# A nanobody against a Veillonella PTS EIIA domain

A protein surface that mixes greasy, polar and charged side chains poses a problem of water. Covering nonpolar groups is favorable, but each polar group covered along with them gives up its hydration, at a cost. The site here is such a surface, on the PTS EIIA type-2 domain-containing protein from Veillonella, and the binder is a 112-residue nanobody. All structures and binding effects are model predictions, so experiments might show something different.

Target sequence: MKITDLLKPQSILLNASPTNKADAIYTLGDLMDKGGNLSDKAEYLEAVFAREESGSTGLGDGIATPHAKSAGVKEAGLAAMVVPNGVDFEALDGQPSRLFFMIAAPEGAAIM

Starting nanobody: EVQLVESGGGLVQAGGSLRLSCVASGIGASDPLYAWYRQPPGNERDWVATILFGLPIYADSVKGRFTVSRDNAKNTLYLQMNSLEPEDTATYYCWDPMDGIWGQGTLVTVSS

In silico complex, binder last:
């Protein structure tokens, strides 16, 4: 399974301008939903926010990977977003984040 | 839970190479997102590389020198480290951020 097989054109936004961390996650959530991967977008995003509270998914060097396993995900999916001006995602290196990959996975995916 | 076991660390001279392995087992062994972090002596843990659905992503400090890859049949994550520098001295950890599970680490020492 390769990233190019999972990343649908409708789940890509190359020139985004979210104003804060929450706005970035909501924008990515909309992109994920356009890919058809979610059965319950609100439930999935609640899980993403909960995961983010336990530690930022801002990797550093301008890259962030918000993610969650959730019952609101029917099929594993990927969304991508470029924020040319950067947005504060609370990355450990203190840099703004500019390249985002959001990952959605069903709960108990290993059970399948 | 996923269990992660790193290996392949050791003492190497500057300019040398090492390959680290991280074997994943249990529920979550097939998760699409794994990472390498490192902790230099007396310092905080730093991000090194991530593999996301087969896409490698690198910190700027290691680009061109390190290669992350994964053998899905063996659930094994690899970090090929070339052109090693004394600044690469650290304990290297494998991390499954989707389950919040760290390996126990493997020590790499690069002498000048």

Numbering runs sequentially along each chain, with no antibody scheme applied. Each variant is made from the parent, meaning the best design so far.

## CDR3 and the strand around target H67

The first variant carries M to F at position 98, in CDR3. It is predicted to bind more strongly than the starting design and becomes the parent. The starting nanobody has no reliable placement on the target, whereas F98 now rests against target H67, A68, K69 and I103. A flat, rigid ring probably seats the loop on these strand residues better than flexible methionine does.

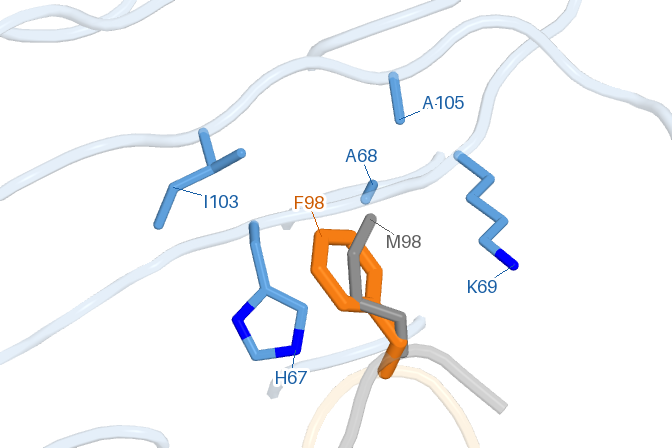
M to F at position 98 beside target H67, A68, K69, I103 and A105, with the old side chain in gray, the new one in orange and target residues in blue. In every panel, a dashed line is a polar contact in that particular model; the text counts only contacts that most of the models share.

## CDR1 and CDR2 along the target's strands and termini

Upon mutation of P to V at position 32, in CDR1, the complex is predicted to form less readily, and the parent stays. P32 lies against target I111; with valine, the binder no longer has a dependable pose. Both residues are small and nonpolar, so the loss may come from removing proline's restraint on the loop backbone.

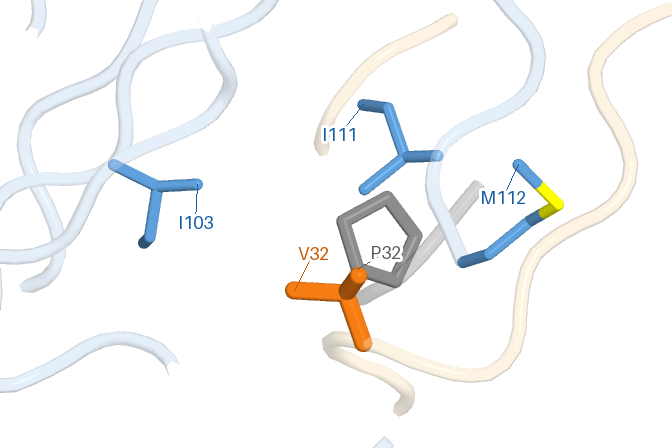
P to V at position 32, with target I103, I111 and M112.

Following F to V at position 53, in CDR2, the binder is expected to hold the target about as tightly as the parent, which keeps F53. The ring contacts target I3, L6 and I103. Valine retains I3 and L6 and trades I103 for target M1 and K2, while binder I57 leaves target F101. The new contacts at the N-terminus may offset those lost.

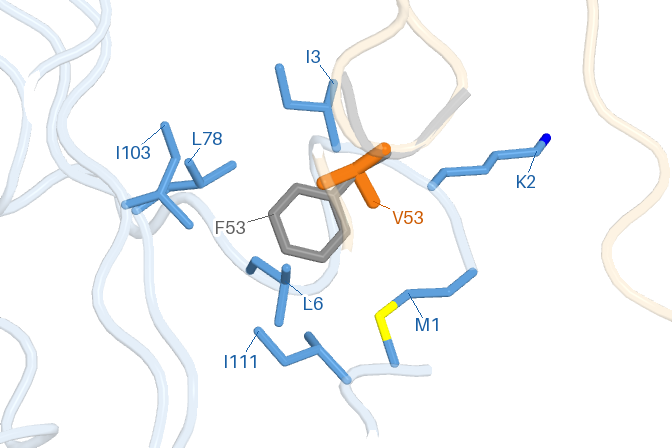
F to V at position 53, with target M1, K2, I3, L6 and I103.

The binder is changed by G to S at position 28, in CDR1. The computed result is essentially no net effect, and serine is not kept. G28 only grazes target K69, and S28 has no lasting partner, although binder S30 now meets target A110. Position 28 appears peripheral to the interface.

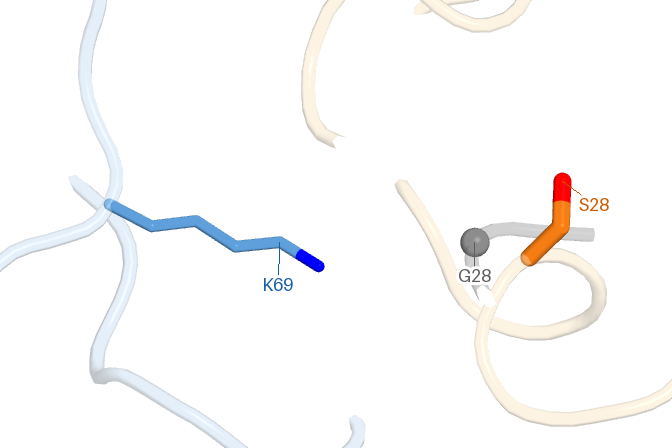
G to S at position 28, with target K69.

Next come L to E at position 33, in CDR1, and I to L at position 57, in CDR2. The pair seems to help predicted binding greatly, and both pass into the parent. L33 leans on target H67, whereas E33 hydrogen-bonds to target T65. Position 57 contacts target F101 before and after. Elsewhere, binder P32 gains target I103, and binder L55 gains target F101. A carboxylate is a plausible match for the threonine hydroxyl, but the two mutations cannot be credited separately.

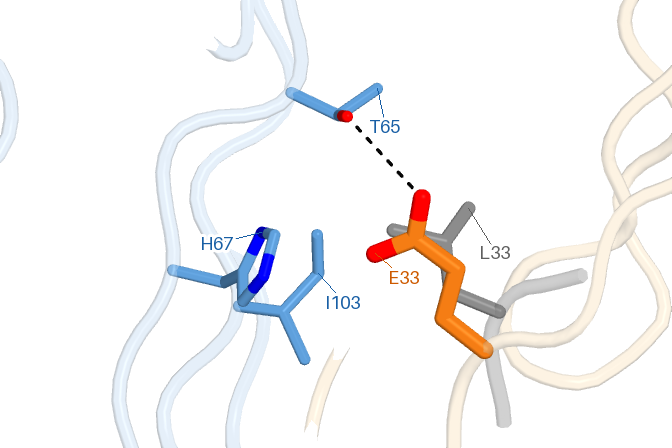
L to E at position 33, with target T65, H67 and I103.

A CDR2 variant combines T to I at position 50 with F to N at position 53. It is modelled to bind far more weakly than the parent and is dropped. Either residue at 50 only brushes target L59. F53 sits firmly on target L6, L78 and I103, while N53 merely skims target L6, A76, G77 and L78. Binder E33 also loses its bond to target T65, and new contacts from binder P32 and L55 do not compensate. A polar amide probably suits this greasy patch poorly, though I50 may share the blame.

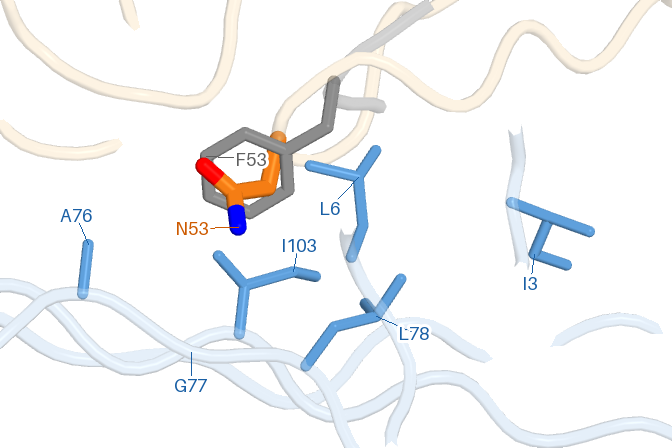
F to N at position 53, with target L6, A76, G77, L78 and I103.

## Around target R51 and K69

Upon mutation of G to Q at position 100, in CDR3, the modelled complex forms much more readily, and this variant becomes the parent. Glycine has no steady contact. Glutamine lies along target R51 and hydrogen-bonds to target S54, both in a helix, although binder L52 loses target I103. The likely benefit is reach: a long side chain with an amide tip can engage polar residues that glycine cannot.

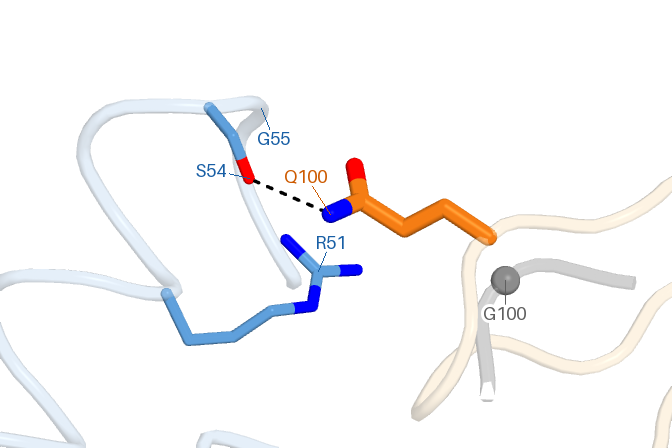
G to Q at position 100, with target R51, S54 and G55.

Following D to Y at position 31, in CDR1, and W to E at position 95, in CDR3, the binder is expected to bind far less tightly. Neither is kept. D31 forms a salt bridge with target K69, which Y31 exchanges for glancing contact with target A110 and I111. W95 lightly touches target R51, and E95 finds no partner despite its complementary charge. Binder L52 shifts from target L78 to T65. The lost bridge is a plausible cause, but removing a bulky tryptophan could also unsettle the base of CDR3.

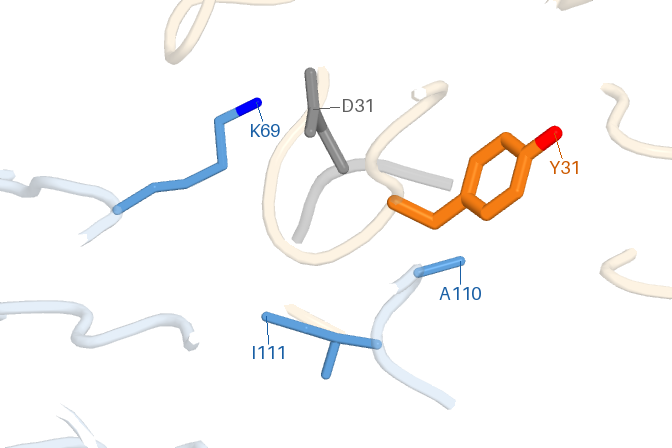
D to Y at position 31, with target K69, A110 and I111.

## The nonpolar patch around target I3 and F101

The binder is changed by Y to K at position 34, in CDR1, with L to V at position 52 and G to D at position 54, in CDR2. Predicted binding is enhanced, and all three enter the parent. Position 34 has no steady target contact in either form. L52 contacts target L78 and F101, while the smaller V52 meets target I103. Where glycine had no partner, D54 lies against target K2 and I3 and hydrogen-bonds to the I3 backbone. Binder P32 gains target A105, and binder E33 settles onto target T65 and I103. The loops seem to fit more closely, though no single mutation is isolated as the cause.

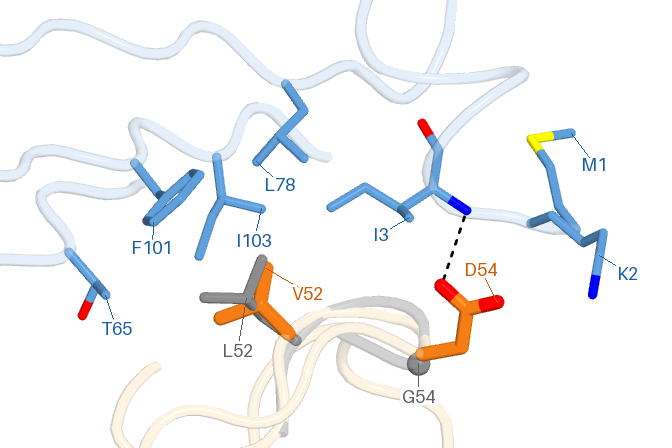
L to V at position 52 and G to D at position 54, with target K2, I3, L78, F101 and I103.

The mutation L to W at position 55, in CDR2, seems to hurt predicted binding, so leucine stays. Both side chains rest on target I3 and F101, and the contacts do not explain the difference. The larger ring finds no additional partner.

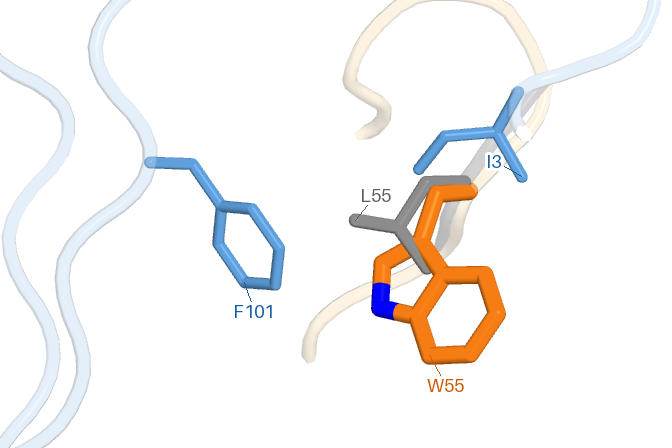
L to W at position 55, with target I3 and F101.

## Across the central strands and their edges

One variant joins L to E at position 57, in CDR2, with P to L at position 97 and F to H at position 98, in CDR3. It is predicted to bind far more weakly than the parent and is discarded. L57 rests on target F101, but E57 only grazes that ring and target I3. P97 lies against target H67 and makes backbone hydrogen bonds to target R51 and H67; L97 meets target L59 instead. F98 covers target H67, A68, K69, I103 and A105, whereas H98 just brushes target R51 and S54.

The whole pose shifts. Binder E33 pairs with target R51, while binder D31 loses its salt bridge and binder P32 leaves the strands. Putting polar groups at two nonpolar contact points could explain this, as could reshaping CDR3.

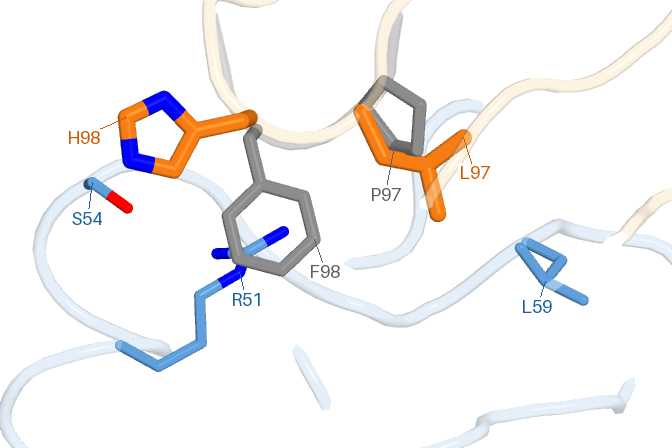
F to H at position 98 and P to L at position 97, with target R51, S54 and L59 and the old binder laid onto the new pose.

Upon D to Q at position 54 and Y to F at position 58, both in CDR2, the complex is computed to form about as readily, and the parent is unchanged. Q54 gives up aspartate's contacts with target K2 and I3, including the backbone hydrogen bond. Either ring at 58 skims target I63, and binder F53 gains target L78. The D54 contacts therefore look dispensable, unless the other changes mask their loss.

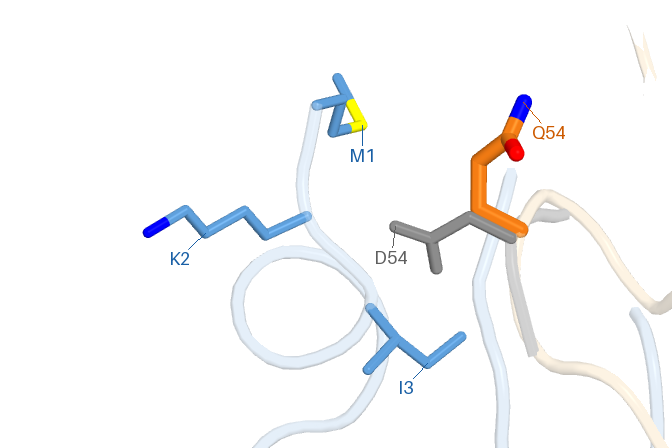
D to Q at position 54, with target M1, K2 and I3.

Following S to D at position 30 and E to L at position 33, in CDR1, plus V to F at position 52, in CDR2, the binder is expected to bind far less tightly. The parent stays. Neither residue at 30 engages the target. E33 hydrogen-bonds to target T65 and H67, while L33 offers only nonpolar contact with target H67 and I103. F52 keeps valine's contact with target I103 and adds I3, L78 and F101, but binder P32 loses target I103 and A105, and binder T50 loses target L59. The missing hydrogen bonds fit the earlier gain when E33 arrived, although the bulky ring may also prop the surfaces apart.

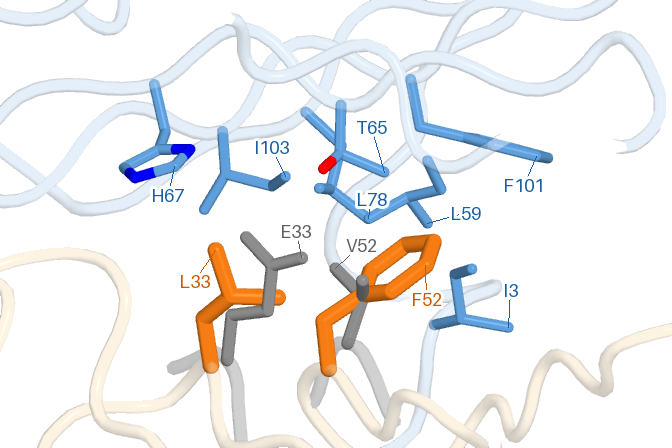
V to F at position 52 and E to L at position 33, with target I3, T65, H67, L78, F101 and I103.

The binder is changed by F to L at position 53. No clear net effect on binding is predicted, and F53 remains. In this parent the ring contacts target L6, A76 and I103. Leucine keeps L6 and turns to target M1, K2, I3 and M112. Binder P32 swaps target A105 for I111, and binder R70 reaches target M112. Again, a different nonpolar residue appears to find comparable contacts nearby.

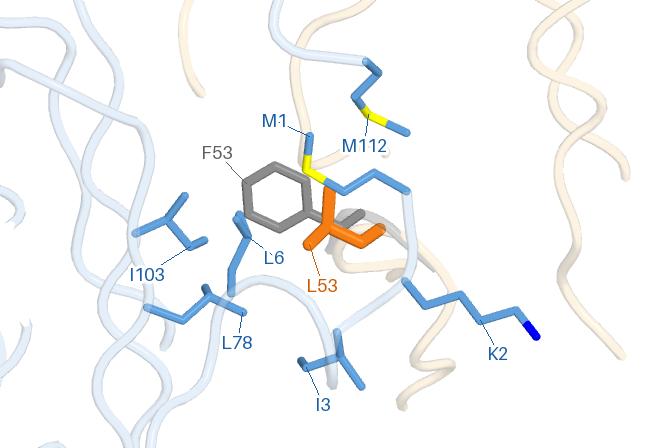
F to L at position 53, with target M1, K2, I3, L6, I103 and M112.

Pairing F to V at position 53 with P to A at position 97 seems not to matter for predicted binding, and neither is adopted. V53 leaves the ring's partners for target M1, K2, I3 and M112. A97 loses proline's packing against target H67 but preserves the backbone hydrogen bonds to target R51 and H67, suggesting that the main chain does the work here. Binder P32 loses target A105, and binder D99 loses its salt bridge to target K69, without evident net cost.

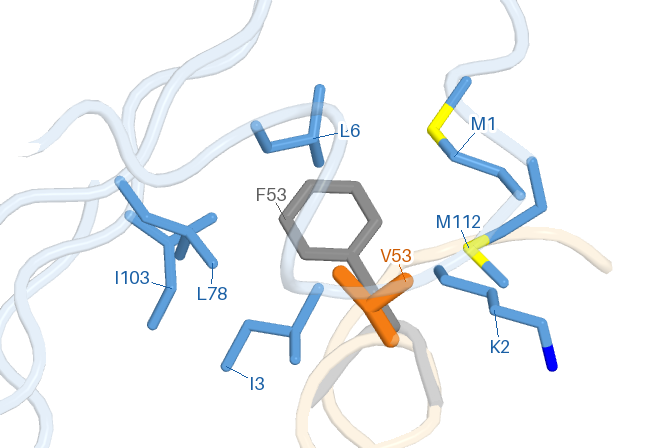
F to V at position 53, with target M1, K2, I3, L6, I103 and M112.

## The aspartates facing target K69

Another variant carries D to R at position 31 alone. It is predicted to bind far more weakly than the parent, which keeps D31. The salt bridge to target K69 disappears, R31 finds no steady partner, and the pose shifts. Binder E33 trades its hydrogen bond to target T65 for a salt bridge with target R51, and binder P32 leaves target I103 and A105. Together with the tyrosine variant, this suggests that an acid here helps hold CDR1 in register. Arginine may additionally be repelled by the lysine.

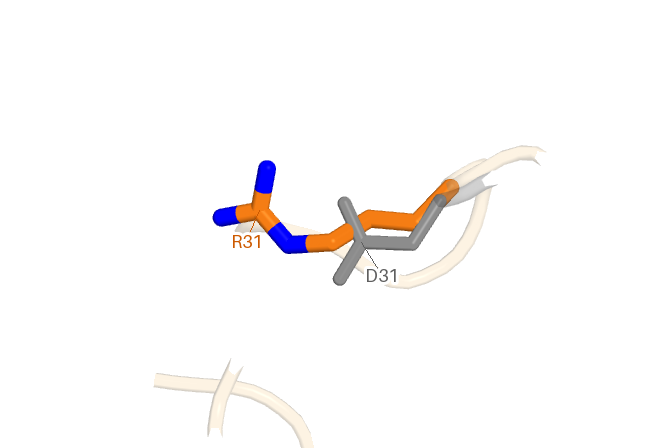
D to R at position 31, with the old binder laid onto the new pose and no target residue near enough to draw.

Upon mutation of D to W at position 99, in CDR3, the modelled complex forms much less readily, and the parent stays. D99 pairs with target K69, while W99 has no lasting contact. The binder shifts, losing the D31 salt bridge and the P32 contacts, as its Y37 reaches target L59 and L92. Since an earlier variant loses the D99 bridge without clear harm, that loss alone is an unlikely explanation. Tryptophan's bulk next to binder F98 may be what disrupts the fit.

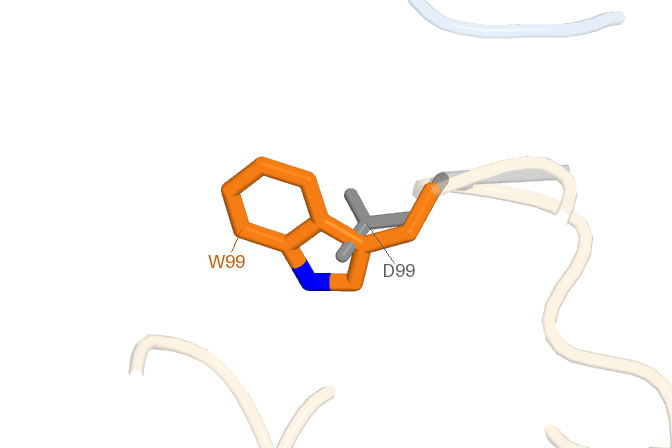
D to W at position 99, with the old binder laid onto the new pose and no target residue near enough to draw.

## The interface as a whole

The best design overall is: EVQLVESGGGLVQAGGSLRLSCVASGIGASDPEKAWYRQPPGNERDWVATIVFDLPLYADSVKGRFTVSRDNAKNTLYLQMNSLEPEDTATYYCWDPFDQIWGQGTLVTVSS

It carries L to E at position 33, Y to K at 34, L to V at 52, G to D at 54, I to L at 57, M to F at 98 and G to Q at 100. It is predicted to bind far better than the start, with a confidently modelled interface. The framework also takes part: binder W47 joins CDR2's T50 on target L59, and binder D60 makes a backbone hydrogen bond to target D61, although this brings like charges close together.

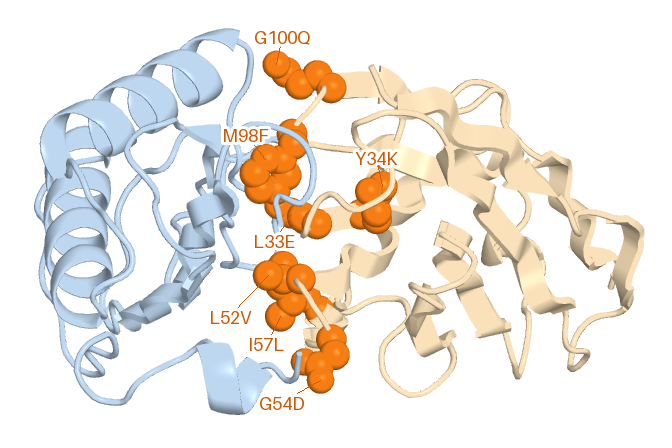
The final complex, with the target in pale blue, the binder in pale orange and side chains that differ from the start as orange spheres.

The predictions favor nonpolar cover over the target's strands, with matched partners for its polar groups. Single mutations give the clearest support to phenylalanine at binder position 98 over target H67 to K69, proline at 32, glutamine at 100 reaching target R51 and S54, and aspartates at 31 and 99 facing target K69. Glutamate at 33, bonded to target T65 and H67, also looks favorable, though it changes only alongside other mutations.

In CDR2, the predictions favor moderately sized nonpolar residues at 52, 55 and 57 against target I3, F101 and I103. Binder position 53 accepts phenylalanine, leucine or valine, and in CDR3 position 97 accepts proline or alanine with its backbone bonds intact. They disfavor reversing the charge at 31, valine at 32, and tryptophan at 55 or 99. With less certainty, because the evidence comes from combined mutations, they also argue against a large ring at 52 and polar replacements at 53, 57 and 98.